# Mutations in a minibinder designed against the toxin RelE

Target, the addiction module toxin RelE from the Bacteroidota/Chlorobiota group: MAKRVIWSHQAHINRKEILQYWNERNKSNQYSRKLNELIKNAVIQISIFPKIGIPTDFEDVRCKTLKDYRIFYKEESDTISILSIWDCRKNPDEIKKIL

Starting minibinder, 79 residues: NDFEKEDLKTVKEVVKEQLDEYIKEAIKNGEKEKAKKLAKAKKRVSKMFEKLEKGAKNGGVDFDEALEKIFKIIYAALQ

In silico complex, binder last:
Amino acid sequence: MAKRVIWSHQAHINRKEILQYWNERNKSNQYSRKLNELIKNAVIQISIFPKIGIPTDFEDVRCKTLKDYRIFYKEESDTISILSIWDCRKNPDEIKKIL
Amino acid sequence: NDFEKEDLKTVKEVVKEQLDEYIKEAIKNGEKEKAKKLAKAKKRVSKMFEKLEKGAKNGGVDFDEALEKIFKIIYAALQ
Repeated sequence: MAKRVIWSHQAHINRKEILQYWNERNKSNQYSRKLNELIKNAVIQISIFPKIGIPTDFEDVRCKTLKDYRIFYKEESDTISILSIWDCRKNPDEIKKIL
Repeated sequence: NDFEKEDLKTVKEVVKEQLDEYIKEAIKNGEKEKAKKLAKAKKRVSKMFEKLEKGAKNGGVDFDEALEKIFKIIYAALQ
């Protein structure tokens, strides 16, 4: 029923870097732990409702917003591939490099 | 913010359509109890979306947390 989720290497790195950024900025893991729970829940939402994100210019790639981030993913027959997690405050032109 | 307002209407429609497909699949597979749980979840979630839409007009709504609650209900029904 829910599709199987595959985390790309890039998306794994993005998630790790995001959580690490907040740990260092706050000198605490309180917010990063909450953010990680929201990320996990957003991925579950995508696995159950693959069409929940908006379409992008890239074929079969959608994005779902979570706080200041966008989760880019690709829907396939039996799987959802999490492609990247992008910080909306960064330069938009760099999004092309990770998709 | 603007993305959340427009996305809420779209999210509601996507969720309702996908829940209908899950209910059809459960019935097709003879999973009568799962189909009942999903139908009950659909009704509850529809009311939660209506309440969320009204709350959005008044401001002060954290959509990410509200959607988290909605999807936890759906996920539980899918188990």

The site centred on a hydrophobic patch formed by target Ile44, Ile48, Phe49 and Ile52, where a helix runs into a loop. Binder helices 1 and 3 covered this patch and reached target Met1. Among the polar contacts, binder Asp62 and Glu68 formed salt bridges with target Lys67 and Lys34, respectively.

All structures and binding effects were computed, so experiments might show something different. Each design was made from, and compared with, the best one so far, called the parent.

## Val14Leu/Glu68Arg

The interface after Val14Leu/Glu68Arg was predicted to be less stable, and the parent was kept. Val14 in helix 1 had rested against target Lys51, and Glu68 in helix 3 against target Asn41. The variant could not be placed reliably. Arginine may have repelled target Lys34, the glutamate's former partner, but its effect was not separated from the leucine's.

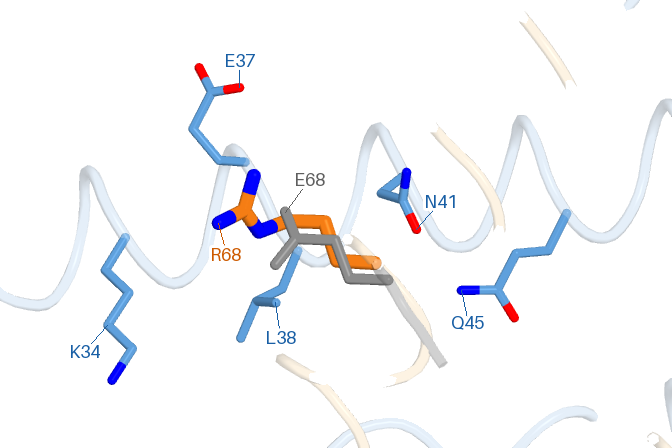
Glu68Arg is shown with target Lys34, Asn41 and Gln45, with the old side chain gray, the new one orange and target residues blue. These views use one predicted model apiece and draw its polar contacts as dashes; a bond that most other predictions lack is treated as absent in the text.

## Lys72Gln

The model indicated essentially unaltered binding for Lys72Gln, which was not retained. Lys72 in helix 3 had only grazed target Asn41, and glutamine made no persistent contact. Binder Glu68 exchanged its salt bridge for a hydrogen bond to target Asn41, suggesting that the bridge was replaceable.

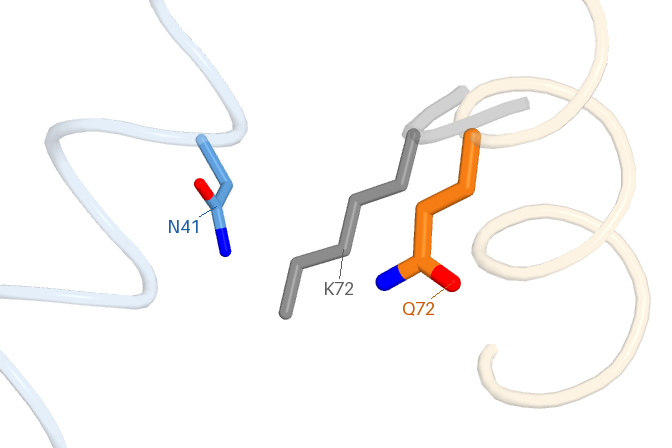
Lys72Gln is shown with target Asn41.

## Ile74Val

The Ile74Val variant seemed, in the model, to bind more strongly, and it became the parent. Both side chains lay against target Phe49 from helix 3, so removing one carbon may have eased the fit. Elsewhere, binder Asp64 lost its contacts with target Leu66 and the Lys67 backbone, and binder Glu68 again traded its salt bridge for the hydrogen bond.

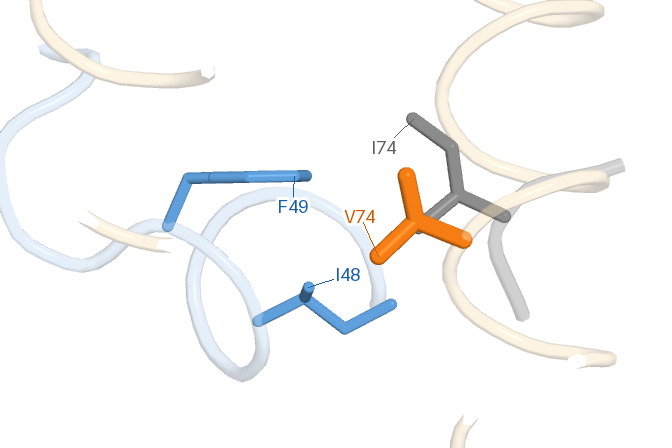
Ile74Val is shown with target Ile48 and Phe49.

## Tyr75Arg

After Tyr75Arg, the modelled interface was plausibly as stable as before, and the parent was kept. Arginine preserved this helix 3 position's contacts with target Ile44 and Ile48, perhaps because its aliphatic stem could stand in for the ring. Binder Phe71 lost contact with target Ile52.

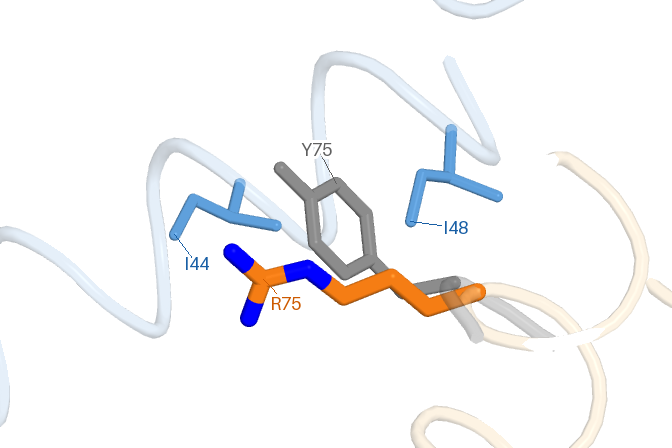
Tyr75Arg is shown with target Ile44 and Ile48.

## Gln18Asp/Glu25Asp/Phe71Tyr

Predicted binding was impaired by Gln18Asp/Glu25Asp/Phe71Tyr, and the design was dropped. In helix 1, Asp18 still touched target Phe49, but Asp25 lost the glutamate's hydrogen bond to the target Met1 backbone. In helix 3, Phe71 had contacted target Gln45, Phe49 and Ile52. Tyr71 left the latter two, met target Ile44 and hydrogen-bonded to target Asn41, and the binder shifted. The hydroxyl may have drawn the ring toward a polar partner, although no mutation was tested alone.

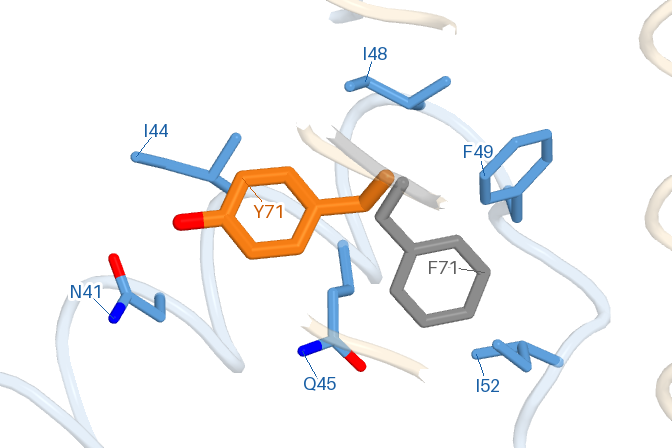
Phe71Tyr is shown with target Asn41, Ile44, Gln45, Phe49 and Ile52.

## Glu68Val

The Glu68Val variant was predicted to bind more strongly and was carried forward. Valine packed against target Asn41, to which glutamate had hydrogen-bonded. A small nonpolar group may suit this spot because it costs less to remove from water than a carboxylate. Binder Phe3 also gained contact with target Arg70, and binder Glu6 with target Ile54 and Lys64.

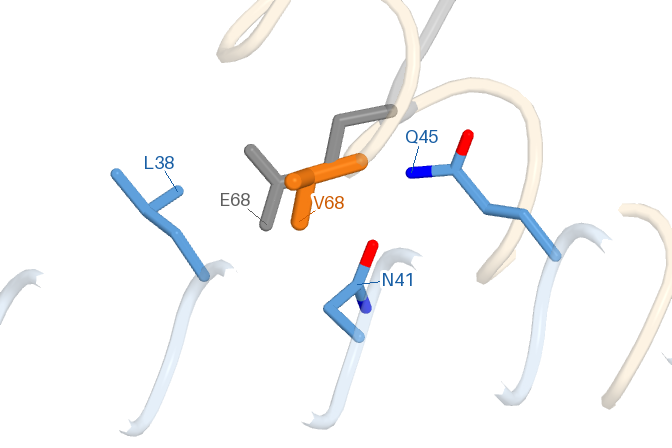
Glu68Val is shown with target Leu38, Asn41 and Gln45.

## Leu67Ile/Leu78Met

The computed interface after Leu67Ile/Leu78Met was far less stable, so the parent stood. In helix 3, residue 67 only brushed the target before and after, while Met78 added target Met1 and Ala2 to the leucine's contact with target Ile48. The binder shifted, and its Phe3 and Glu6 lost their newly gained contacts. Branching near the backbone at 67 may have disturbed the helix, but this was not isolated.

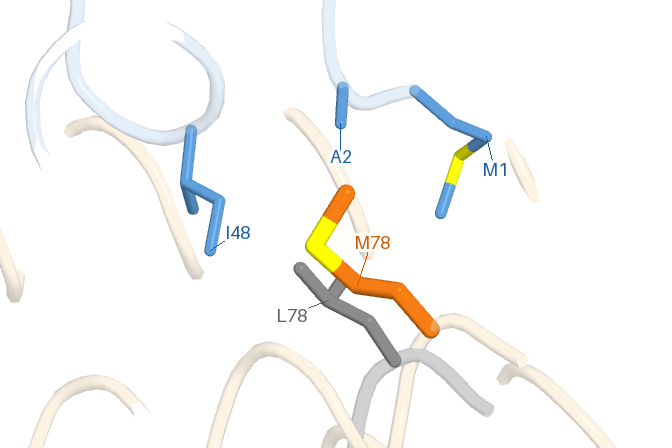
Leu78Met is shown with target Met1, Ala2 and Ile48.

## Tyr22Asp/Asp64Ile

The model gave severely impaired binding for Tyr22Asp/Asp64Ile, which was discarded. Tyr22 in helix 1 had touched target Met1 and hydrogen-bonded to the target Ile48 backbone. Asp64 in helix 3 had, in this parent, contacted target Leu66 and bonded to the target Lys67 backbone. No dependable pose emerged. Both bonds were plausibly lost, since aspartate lacks tyrosine's reach and isoleucine has no polar side-chain group.

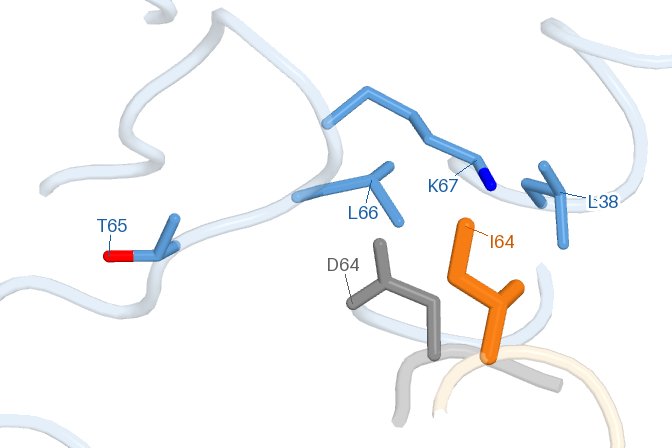
Asp64Ile is shown with target Thr65, Leu66 and Lys67, with the variant laid onto the parent's pose.

## Glu6Leu

The Glu6Leu variant appeared in the model to bind less strongly and was not kept. From the binder's N-terminal loop, Glu6 had lain against target Ile54, Lys64 and Thr65, hydrogen-bonding to both the backbone and side chain of the threonine. Leucine held no steady contact, suggesting that those bonds had anchored the residue.

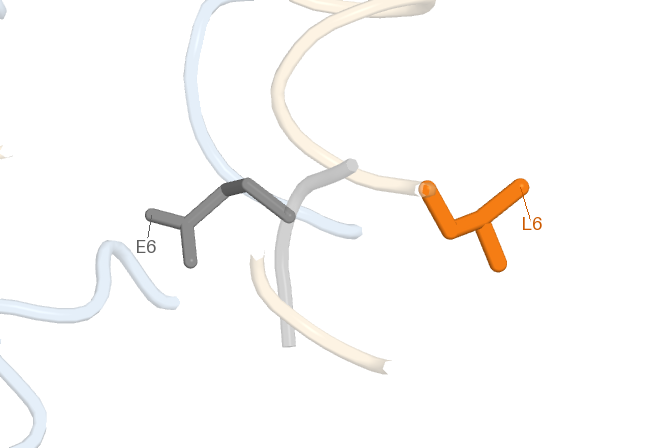
Glu6Leu is shown with the parent laid onto the new pose and no target residue near enough to draw.

## Phe3Tyr

The interface after Phe3Tyr was predicted to be about as stable as before, and the parent remained. Phe3, in the same loop, had touched target Arg70, Phe72 and Trp86. Tyrosine replaced the last with target Thr56 and Ile95 and added a backbone hydrogen bond with target Arg70, without evident benefit.

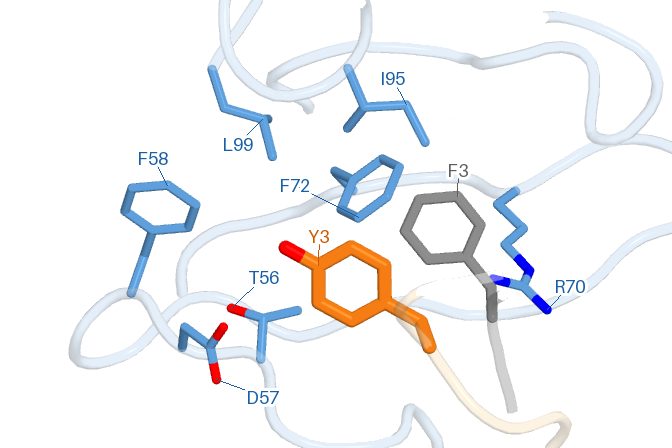
Phe3Tyr is shown with target Thr56, Arg70, Phe72 and Ile95.

## Val15Tyr/Asp62Asn

Computed binding was greatly impaired by Val15Tyr/Asp62Asn, and neither mutation was retained. Val15 in helix 1 had sat against target Phe49, and loop residue Asp62 had paired with target Lys67. The variant's placement was uncertain. Crowding by the large ring, loss of the negative charge, or both could have been responsible.

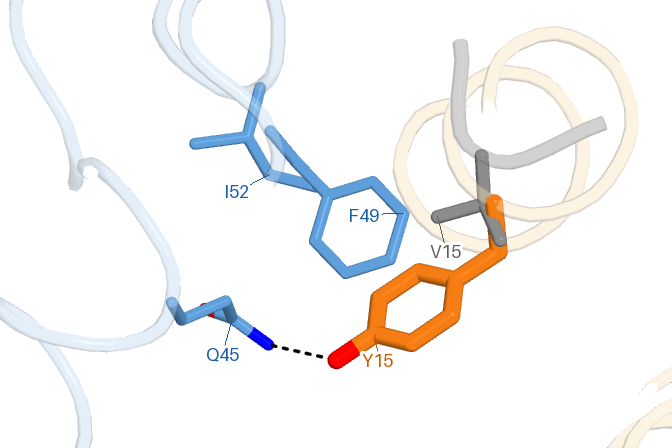
Val15Tyr is shown with target Gln45, Phe49 and Ile52.

## Asp2Phe/Gln18Phe/Tyr22Ile

The Asp2Phe/Gln18Phe/Tyr22Ile variant was predicted to bind far less strongly and was set aside. Binder Asp2 had made no lasting contact, whereas Gln18 had touched target Phe49. Isoleucine could not supply Tyr22's hydrogen bond to the target backbone, a possible cause that remained unresolved without a reliable pose.

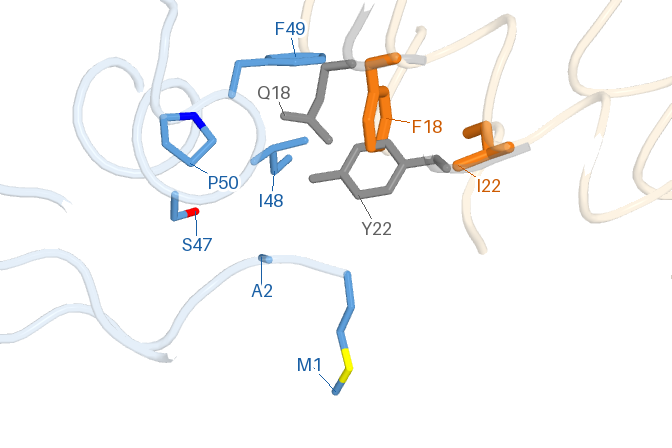
Gln18Phe and Tyr22Ile are shown with target Met1, Ile48 and Phe49.

## Asp2Leu/Tyr22Phe

After Asp2Leu/Tyr22Phe, the modelled interface was plausibly less stable, and the parent was kept. Leu2 gained contact with target Thr56 and binder Glu6 formed a salt bridge with target Lys64, while binder Phe3 left target Arg70. Phe22 packed against target Met1 and Ile48 but lacked the backbone hydrogen bond. This pointed to a role for the hydroxyl, although position 22 was never mutated alone.

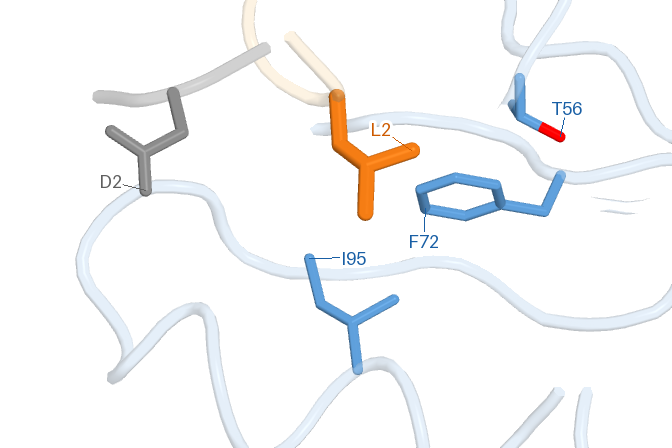
Asp2Leu is shown with target Thr56, Phe72 and Ile95, with the parent laid onto the new pose.

## Thr10His/Val11Tyr

The model indicated improved binding for Thr10His/Val11Tyr, which became the parent. In helix 1, Thr10 had made no persistent contact, whereas histidine hydrogen-bonded to the backbone of target Lys51 and Ile52. Tyr11 maintained the valine's contact with target Ile52. Histidine's longer reach offered a likely explanation, but either mutation could have contributed.

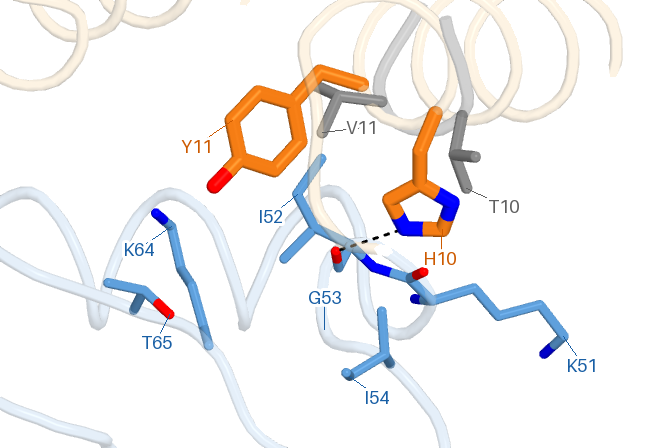
Thr10His and Val11Tyr are shown with target Lys51, Ile52, Gly53 and Ile54.

## Val15Leu/Leu78Asn

The Val15Leu/Leu78Asn variant seemed, by prediction, to bind far less strongly and was discarded. Leu15 still met target Phe49, but Asn78 lost the leucine's contact with target Ile48. The binder moved, and its Tyr22 lost the backbone hydrogen bond. Extra bulk at 15 or a short polar group at 78 may have fitted the hydrophobic patch poorly.

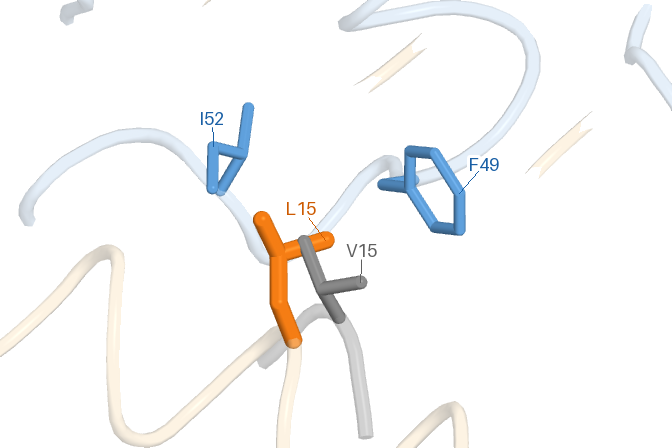
Val15Leu is shown with target Phe49 and Ile52.

## Glu13Arg/Ser46Ala/Leu78Met

The interface after Glu13Arg/Ser46Ala/Leu78Met was predicted to be more stable, and all three were carried forward. Met78 kept the contact with target Ile48 and added target Met1. Binder positions 13 (helix 1) and 46 (helix 2) had no steady target contact before or after, though alanine might have stabilized its helix. Because Leu78Met had fared badly alongside Leu67Ile, the accompanying mutations or the changed parent evidently mattered, and methionine alone could not be credited.

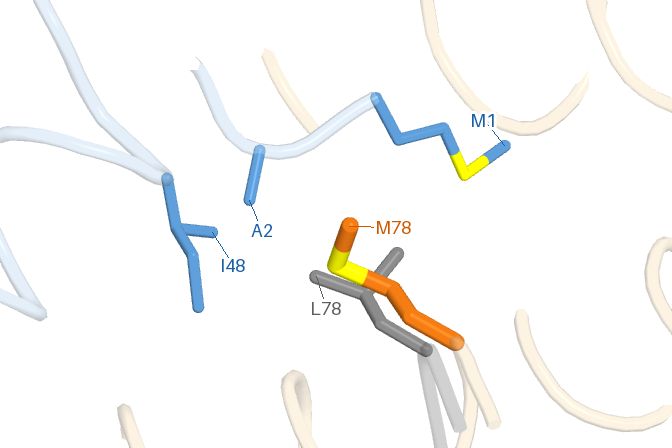
Leu78Met is shown with target Met1, Ala2 and Ile48.

## Lys51Ala

Modelled binding was essentially unaltered by Lys51Ala, which was not adopted. Consistent with this, neither lysine nor alanine engaged the target from this position in binder helix 2.

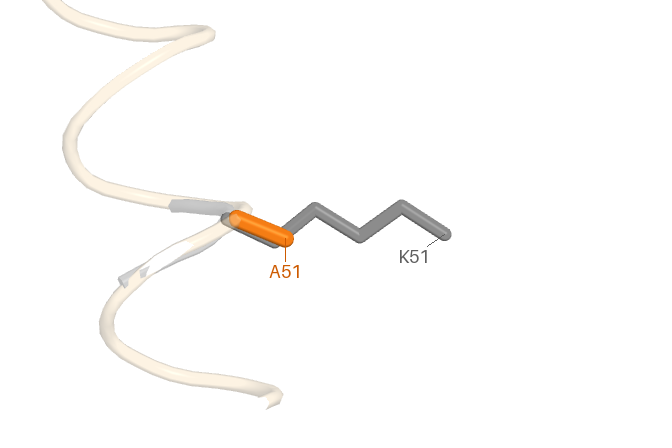
Binder Lys51Ala is shown with no target residue near enough to draw.

## Phe3Arg

The Phe3Arg variant was predicted to bind less strongly, and the parent was kept. Binder Phe3 no longer had a steady target contact in this parent, and arginine made none, so direct contacts did not explain the result. The loop may have rearranged: binder Glu4 lost target Pro55, and binder Glu6 lost target Ile54 and Lys64, although binder His10 and Tyr22 gained hydrogen bonds.

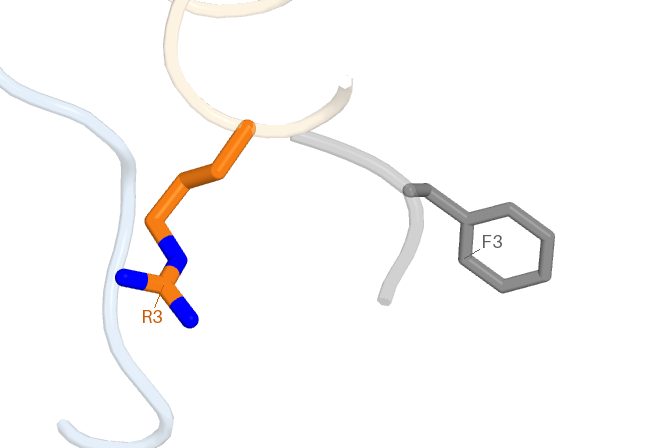
Phe3Arg is shown with the parent laid onto the new pose and no target residue near enough to draw.

## Thr10His/Val11Tyr/Glu13Arg/Ser46Ala/Glu68Val/Ile74Val/Leu78Met

The best design combined these seven mutations. It was predicted to bind far better than the starting design, and its interface was modelled with confidence.

Final sequence: NDFEKEDLKHYKRVVKEQLDEYIKEAIKNGEKEKAKKLAKAKKRVAKMFEKLEKGAKNGGVDFDEALVKIFKIVYAAMQ

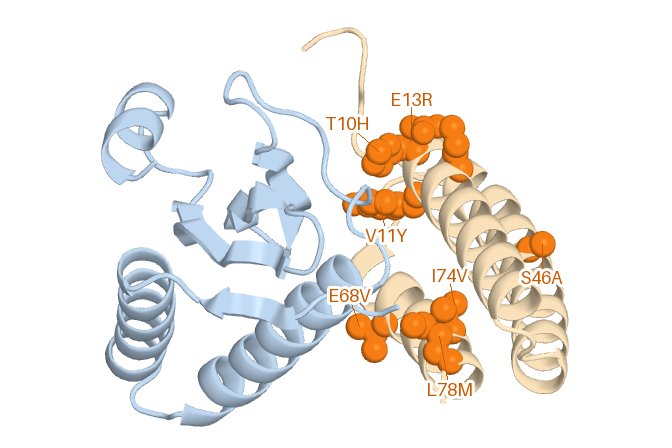
The whole final complex is shown with the target pale blue, the binder pale orange and the mutated side chains as orange spheres.

The predictions favored a closely fitted, mostly nonpolar face over target Ile44, Ile48, Phe49 and Ile52. On the binder, this meant small valines at 14, 15 and 74, aromatic rings at 11 and 71, Gln18 against target Phe49, and leucine or methionine at 78. Valine was preferred to glutamate at 68. Around this face, the favored binder residues were polar anchors: Glu6 bonded to target Thr65, His10 and Tyr22 to the target backbone at Ile52 and Ile48, and Asp62 and Asp64 paired with target Lys67.

Single mutations argued against leucine at binder position 6 and arginine at 3. With less certainty, because the mutations came in combination, the predictions also favored avoiding larger residues at 15, isoleucine at 67, arginine at 68, tyrosine at 71, asparagine at 78, and removal of the Tyr22 hydroxyl or the negative charges at 62 and 64.